# Side-chain swaps in a minibinder against a MerR-type protein

The target was an HTH merR-type domain-containing protein from Cytophagia.

Target sequence: MSIYSIKDLEHLSGIKAHTLRIWEQRYGILNPDRTDTNIRTYGDEELKLVLNIAILQSRGDFKISEIAKMSDSERSANLLRLSEGNLHFPDQIQALTISMLELNEAMFQQLTKNIVQKHGFEDYLIQIIHPFMLRLGTLWLSGSVGPAQEHFISHLIRQKVIAAIDQLDLSHKPNAKKFLLYLPEGELHEIGLLFANYLLRIRKHQVVYLGQSLPFEELVLAHEIHQPDYILSVFTSQPNPDEMPGYLDQLVEKMPNTNFLLTGYQLLALGQRIPQPIQVLRNFQDLIDLANSN

Starting binder sequence: MSSYSESMELLQFVYQHQEDKSPAEKAEIVQTVLDAYKKAKAAAGGSLSEADEEEADNFIKTLENLIEVLKEQAEEEAQ

In silico complex, binder last:
């Protein structure tokens, strides 16, 4: 069961905490619990109601009392109707949050379809998914969002990125570069690598996607076979901190003329100890800029 | 895949889209991540496998190292 503070509700909805307290007192629509220190806490139903009010009142001209009396299916139907033309990016992030709270895949898919049709998939990832994940990331770490919602949304996002990649043709531009994309042995955190795959393929570069948990000797073999212009990886949890410097030394030693594009927490935590030949991607805009300049 | 692992992957993705943040601002973000991760690990108590315990400890070490790197960068920019 997820637990939210009034500040969490304000952050997610954009509605000031004092306004939420007025709604609680005047309309009787939020029913907080209390901590041992007498601090108000709210559940998923209260967050969902606040998000619905934030959107449907401002965009759909519904009164708070009307929204409070709607079923979940009535609220979803109105949100989907509005998503076809009247929702701005912040509204769409809030609508996706509602789909997560309900574990409602059909709603997620239709909202995504409407956004992608209007803005394209790359802008969907940058303008919608990025701010959505930032907002949710802090709540997951505070324990405010439960594991089921996290699993639901992270797997749907991964599925959407894979599907978007699969829909691209394999055509390359005349000056295309060849990128080899991999994760080191034991590293399974794939979303960043999938995003890089999409960003490169949409720009008509060649990608050799080796994916998760590639042993070092297999990377060396793949490099010999493919002769890539770049090797790209994201080091989230592997190699371990004590192993990371030696792993980078081996990359440079075994493949000395290779352009390495590397990032991730394990790499970034080395700071000045990162060997000079390695090009550090600080963000995916660095990758976009490189892909565009070639 | 554990909820810790998925949360960290999503935060890694989010961190990489913070291109306009100063090193000091990034250090605060990473400190928030570290504090929440330690809290989640403590709440799991003794229910983690030995391998999961080691993974969590290594990740805590990585985040602590990253905070130090970012603080050093913030000090360099202040000079």

All structures and changes in binding were predicted by computer rather than measured at the bench.

## Trial 1: Q18L and N65H

Calculations indicated that Q18L with N65H disfavored complex formation, so the starting design remained the baseline. Binder Gln18, in a loop, had only grazed target His130 and Leu134, while Asn65 on binder helix 3 had brushed target Ala269. These marginal contacts did not explain the loss, and the variant could not be placed reliably.

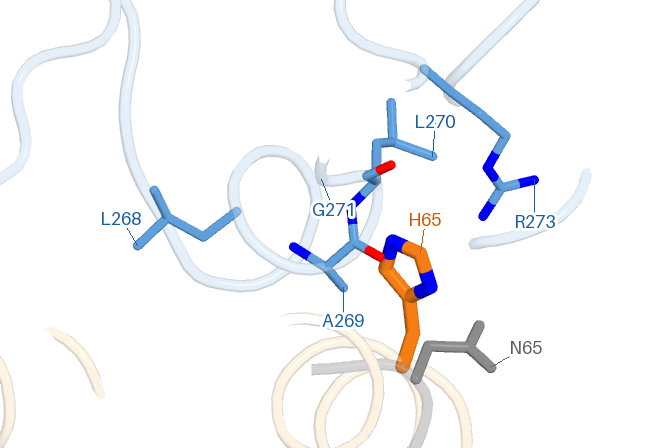
N65H laid onto the earlier pose near target Leu268 and Ala269, with the old side chain gray, the new one orange and target residues blue. Throughout, dashed lines are the polar contacts of just the one model drawn; a bond that most other predictions lack is treated as absent in the text.

## Trial 2: T62L

There was reason to expect that T62L made binding weaker, and it was dropped. Thr62, on binder helix 3, had rested against target Tyr265 and Gln266 and hydrogen-bonded to the latter. No dependable complex emerged, perhaps because leucine is bulkier and lacks the hydroxyl.

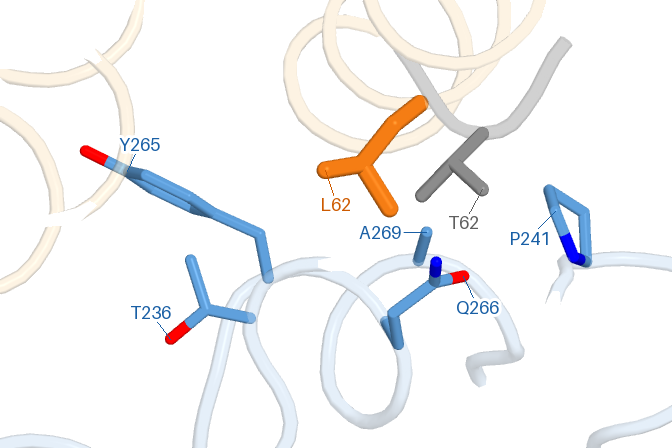
T62L beside target Tyr265 and Gln266.

## Trial 3: S5T and L66V

The S5T/L66V variant was predicted to preserve affinity and was not adopted. On binder helix 1, Thr5 kept serine's backbone hydrogen bond to target His189 but lost the side-chain bond. On helix 3, Val66 reached target Ala269 but not Tyr265 or Leu268, which leucine had also touched. Binder Gln12 lost contacts too, possibly offset by gains at binder Ser7 and Phe13.

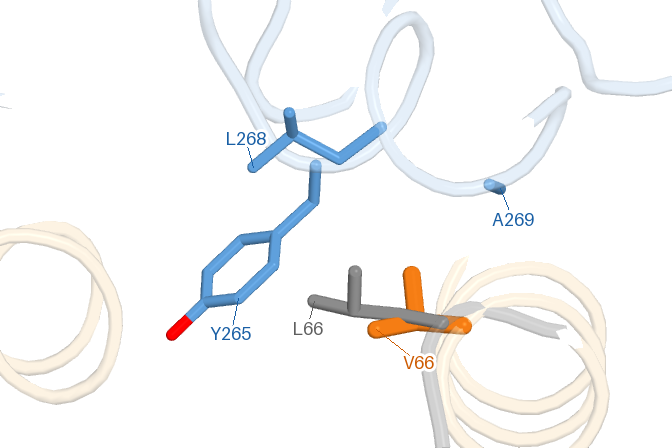
L66V with target Tyr265, Leu268 and Ala269.

## Trial 4: T62H

All told, the T62H variant was modelled as binding more weakly, and threonine stayed. Histidine can form hydrogen bonds, but its ring may not have fitted where threonine met target Tyr265 and Gln266. The pose was too uncertain to confirm this.

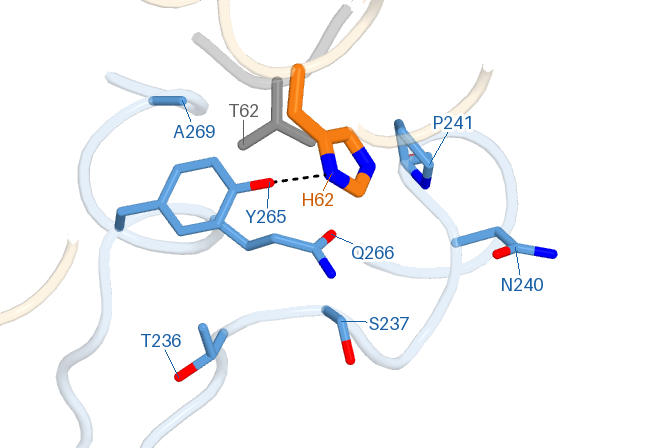
T62H near target Pro241, Tyr265 and Gln266.

## Trial 5: E6R

Once E6R was made, the binder was predicted to grip the target more tightly, and it became the baseline. Glu6, on binder helix 1, had hydrogen-bonded to target Ser154 and His155 but lay near the like-charged target Glu150. Arginine gave up those bonds, stayed against target His151 and formed a salt bridge with Glu150. Turning repulsion into attraction probably accounted for the gain.

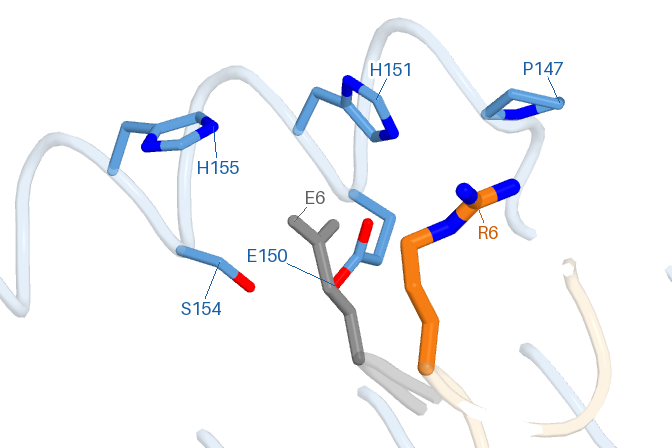
E6R among target Glu150, His151, Ser154 and His155.

## Trial 6: T62F

T62F was expected to lower affinity sharply and was discarded. With a phenyl ring replacing the threonine that bonded to target Gln266, no credible binding mode appeared. Aliphatic, polar and aromatic replacements had now all lost ground, suggesting a need for threonine's small size, its hydroxyl or both.

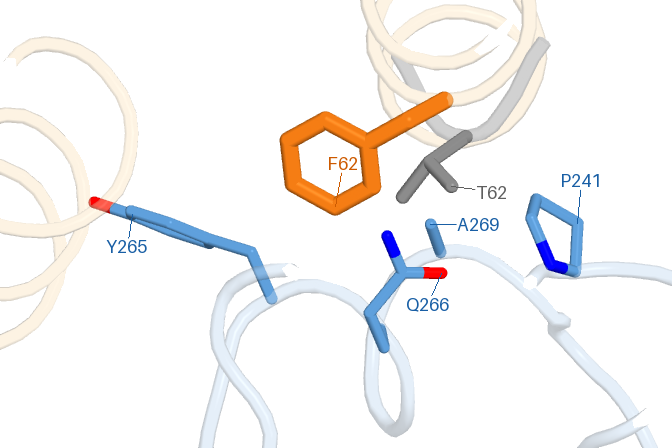
T62F next to target Tyr265 and Gln266.

## Trial 7: L11F and N65V

By calculation, L11F with N65V strongly disfavored complex formation, and the baseline stood. Leu11, on binder helix 1, had nestled among target Trp140, Leu141 and Tyr265, whereas binder Asn65 had merely skimmed target Pro241 and Ala269. Crowding by phenylalanine was plausible, but the swaps were not separated and gave no trustworthy pose.

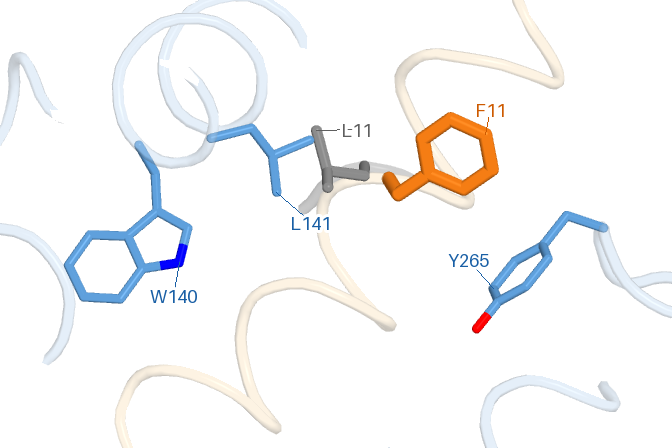
L11F amid target Trp140, Leu141 and Tyr265.

## Trial 8: Y15R

There were grounds to expect much weaker binding from Y15R, which was set aside. Tyr15, on binder helix 1, had lain against target Tyr265 and Leu268. A flexible, charged arginine presumably suited this largely nonpolar patch poorly, although its placement remained unresolved.

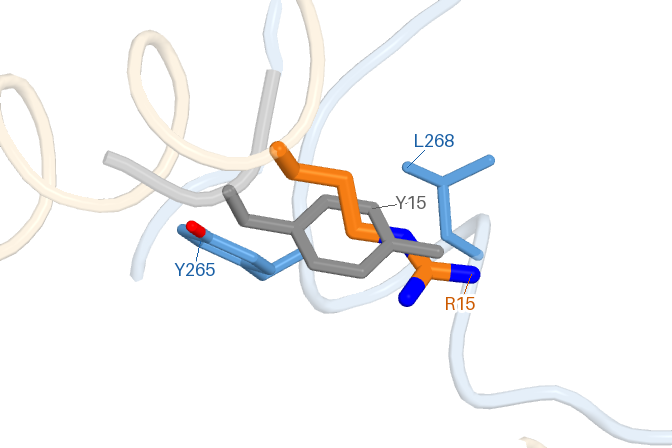
Y15R with target Tyr265 and Leu268.

## Trial 9: E55L and N58D

The prediction classed E55L with N58D as affinity-lowering, and neither was kept. On binder helix 3, Glu55 had lacked a steady partner, while Asn58 had hydrogen-bonded to target Asn240 and touched target Pro241. Trading its amide for a carboxylate may have disrupted that bond, but paired swaps and an unsettled pose left the cause open.

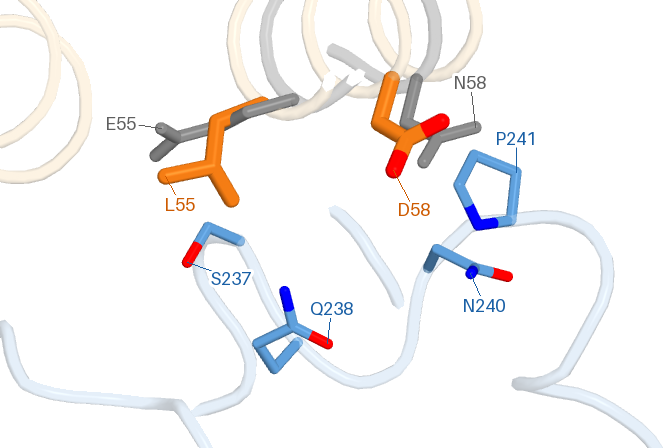
N58D and E55L near target Ser237, Asn240 and Pro241.

## Trial 10: F13E

On balance, predictions suggested that the F13E variant probably bound more weakly, so phenylalanine stayed. Phe13, on binder helix 1, had contacted target His130, Met133, Ile191, Phe195 and Phe284. Glutamate only brushed target Gly192, and the binder shifted, losing hydrogen bonds to target His189 and Ile191. This mostly hydrophobic pocket seemed ill-suited to a charge.

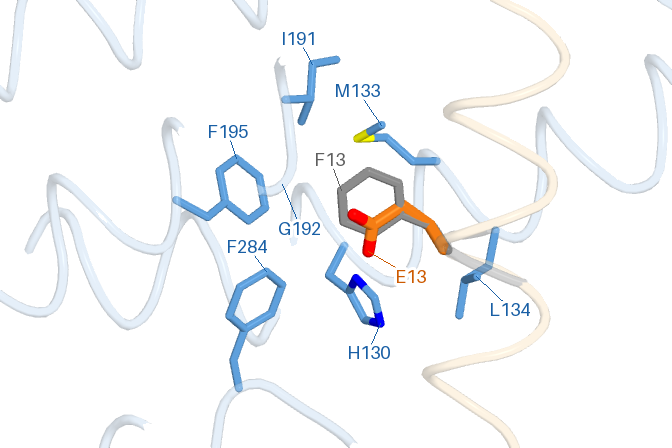
F13E among target Met133, Ile191, Phe195 and Phe284.

## Trial 11: N58R

With N58R in place, the modelled grip was far looser than the baseline's, and the swap was rejected. No convincing complex formed. Like aspartate, arginine may have been unable to reproduce the fit of a short, neutral amide against target Asn240 and Pro241.

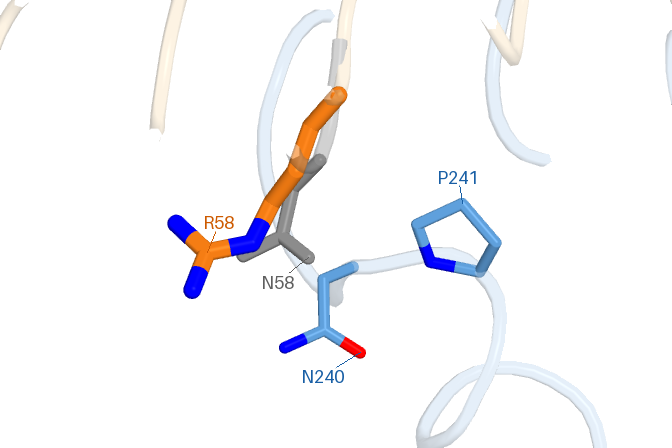
N58R beside target Asn240 and Pro241.

## Trial 12: V33Q

V33Q was expected to raise affinity greatly and was carried forward. Val33, on binder helix 2, had scarcely reached target Leu141. The longer glutamine settled against it and hydrogen-bonded to target Tyr265, suggesting that both reach and a polar tip mattered. Elsewhere, binder Met1, Glu9 and Gln12 gained contacts with target Leu188, Gly192 and Thr236, respectively, although Glu9 lost a salt bridge to target Arg158.

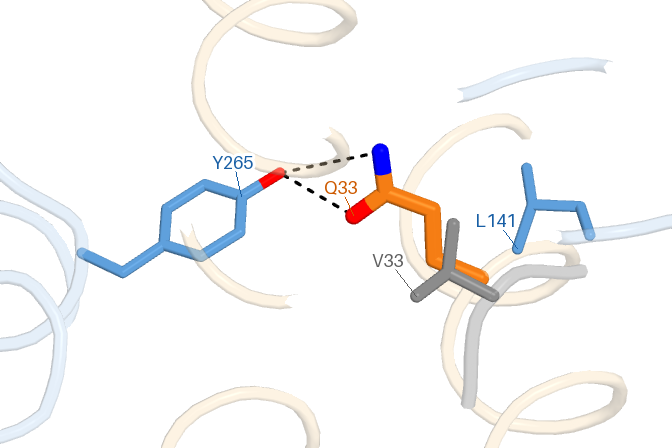
V33Q with target Leu141 and Tyr265.

## Trial 13: Y4L and H17S

Calculations indicated that Y4L with H17S favored complex formation, and both joined the baseline. These binder helix 1 positions kept their partners, target Trp140 and Leu134, respectively. However, binder Gln16 gained a hydrogen bond to target Thr263, and binder Glu19 a salt bridge with target Arg282. The smaller side chains may have let the helix settle differently, though neither swap could be credited alone.

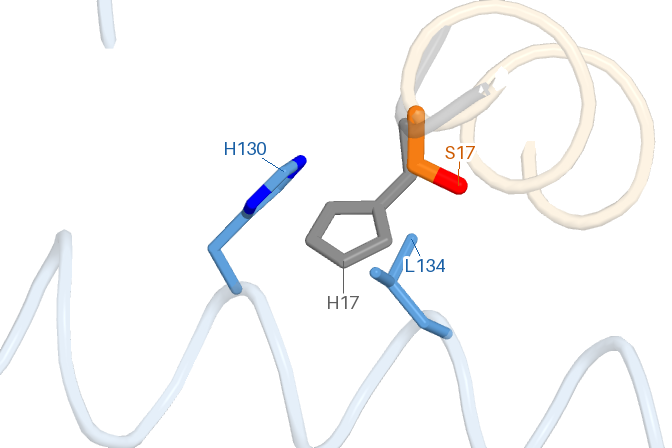
H17S near target His130 and Leu134.

## Trial 14: Y37W

There was reason to expect that Y37W made binding neither stronger nor weaker, and tyrosine was retained. From binder helix 2, either ring leaned on target Trp140. The larger one apparently added little, despite a new contact between binder Met8 and target Ser237.

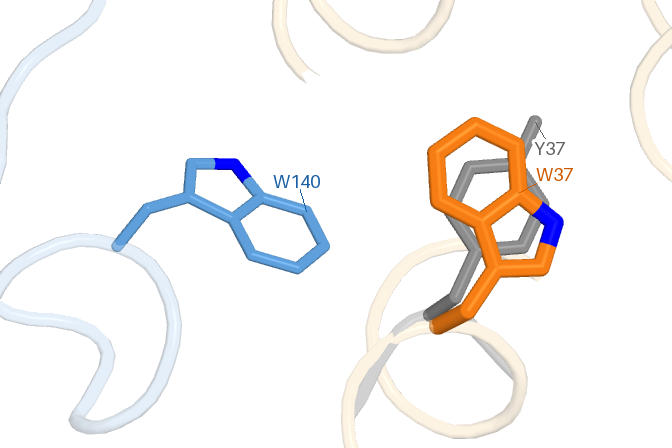
Y37W beside target Trp140.

## Trial 15: E9L and F59L

The E9L/F59L variant was predicted to be strongly affinity-lowering and was not kept. On binder helix 1, Leu9 still touched target His189 and Ile191 but lacked glutamate's hydrogen bonds to the target backbone at Ile191 and Gly192. On helix 3, Leu59 hardly reached target Tyr265, against which phenylalanine had rested. Binder Gln12 and Gln16 also lost hydrogen bonds, and new contacts elsewhere apparently did not compensate. Either swap could have been responsible.

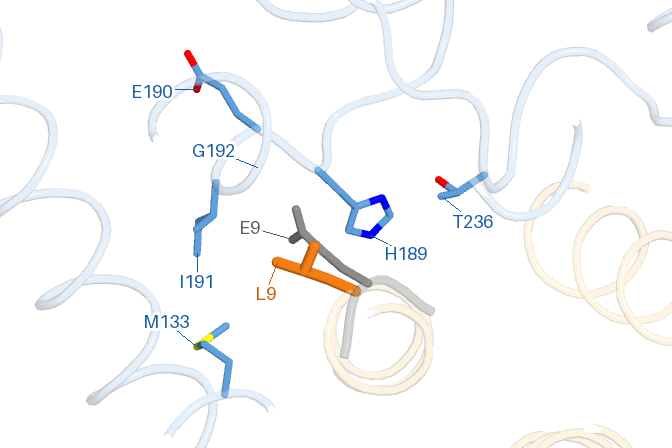
E9L with target His189, Ile191 and Gly192.

## What the predictions favored

The best design combined Y4L, E6R, H17S and V33Q and was predicted to bind far more strongly than the starting binder.

Final sequence: MSSLSRSMELLQFVYQSQEDKSPAEKAEIVQTQLDAYKKAKAAAGGSLSEADEEEADNFIKTLENLIEVLKEQAEEEAQ

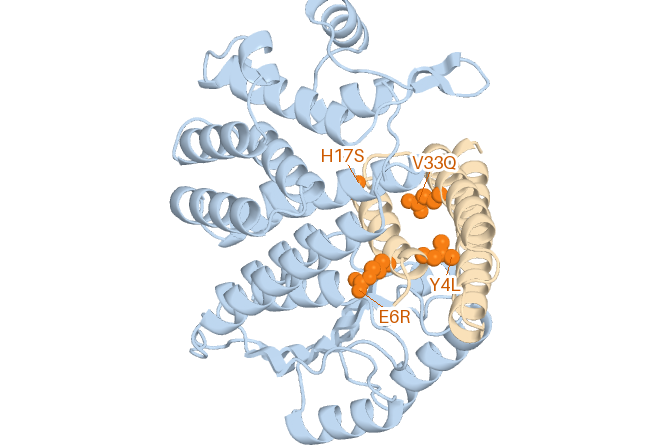
The final complex, with the target pale blue, the binder pale orange and side chains that differ from the start as orange spheres.

The predictions favored a nonpolar center, with binder Phe13 against target Met133, Ile191 and Phe284, and binder Leu11, Tyr15 and Phe59 around target Tyr265. They also favored well-placed polar groups on the binder: Arg6 near target Glu150, Glu9 at the backbone of target Ile191 and Gly192, Gln33 reaching target Tyr265, Asn58 at target Asn240 and Thr62 at target Gln266. Smaller side chains at binder positions 4 and 17 helped as a pair, and the evidence for positions 9, 11 and 59 likewise came from paired swaps.

The features to avoid in the binder were an acid facing target Glu150, bulk at position 62, arginine at 15 or 58, and probably a charge at 13.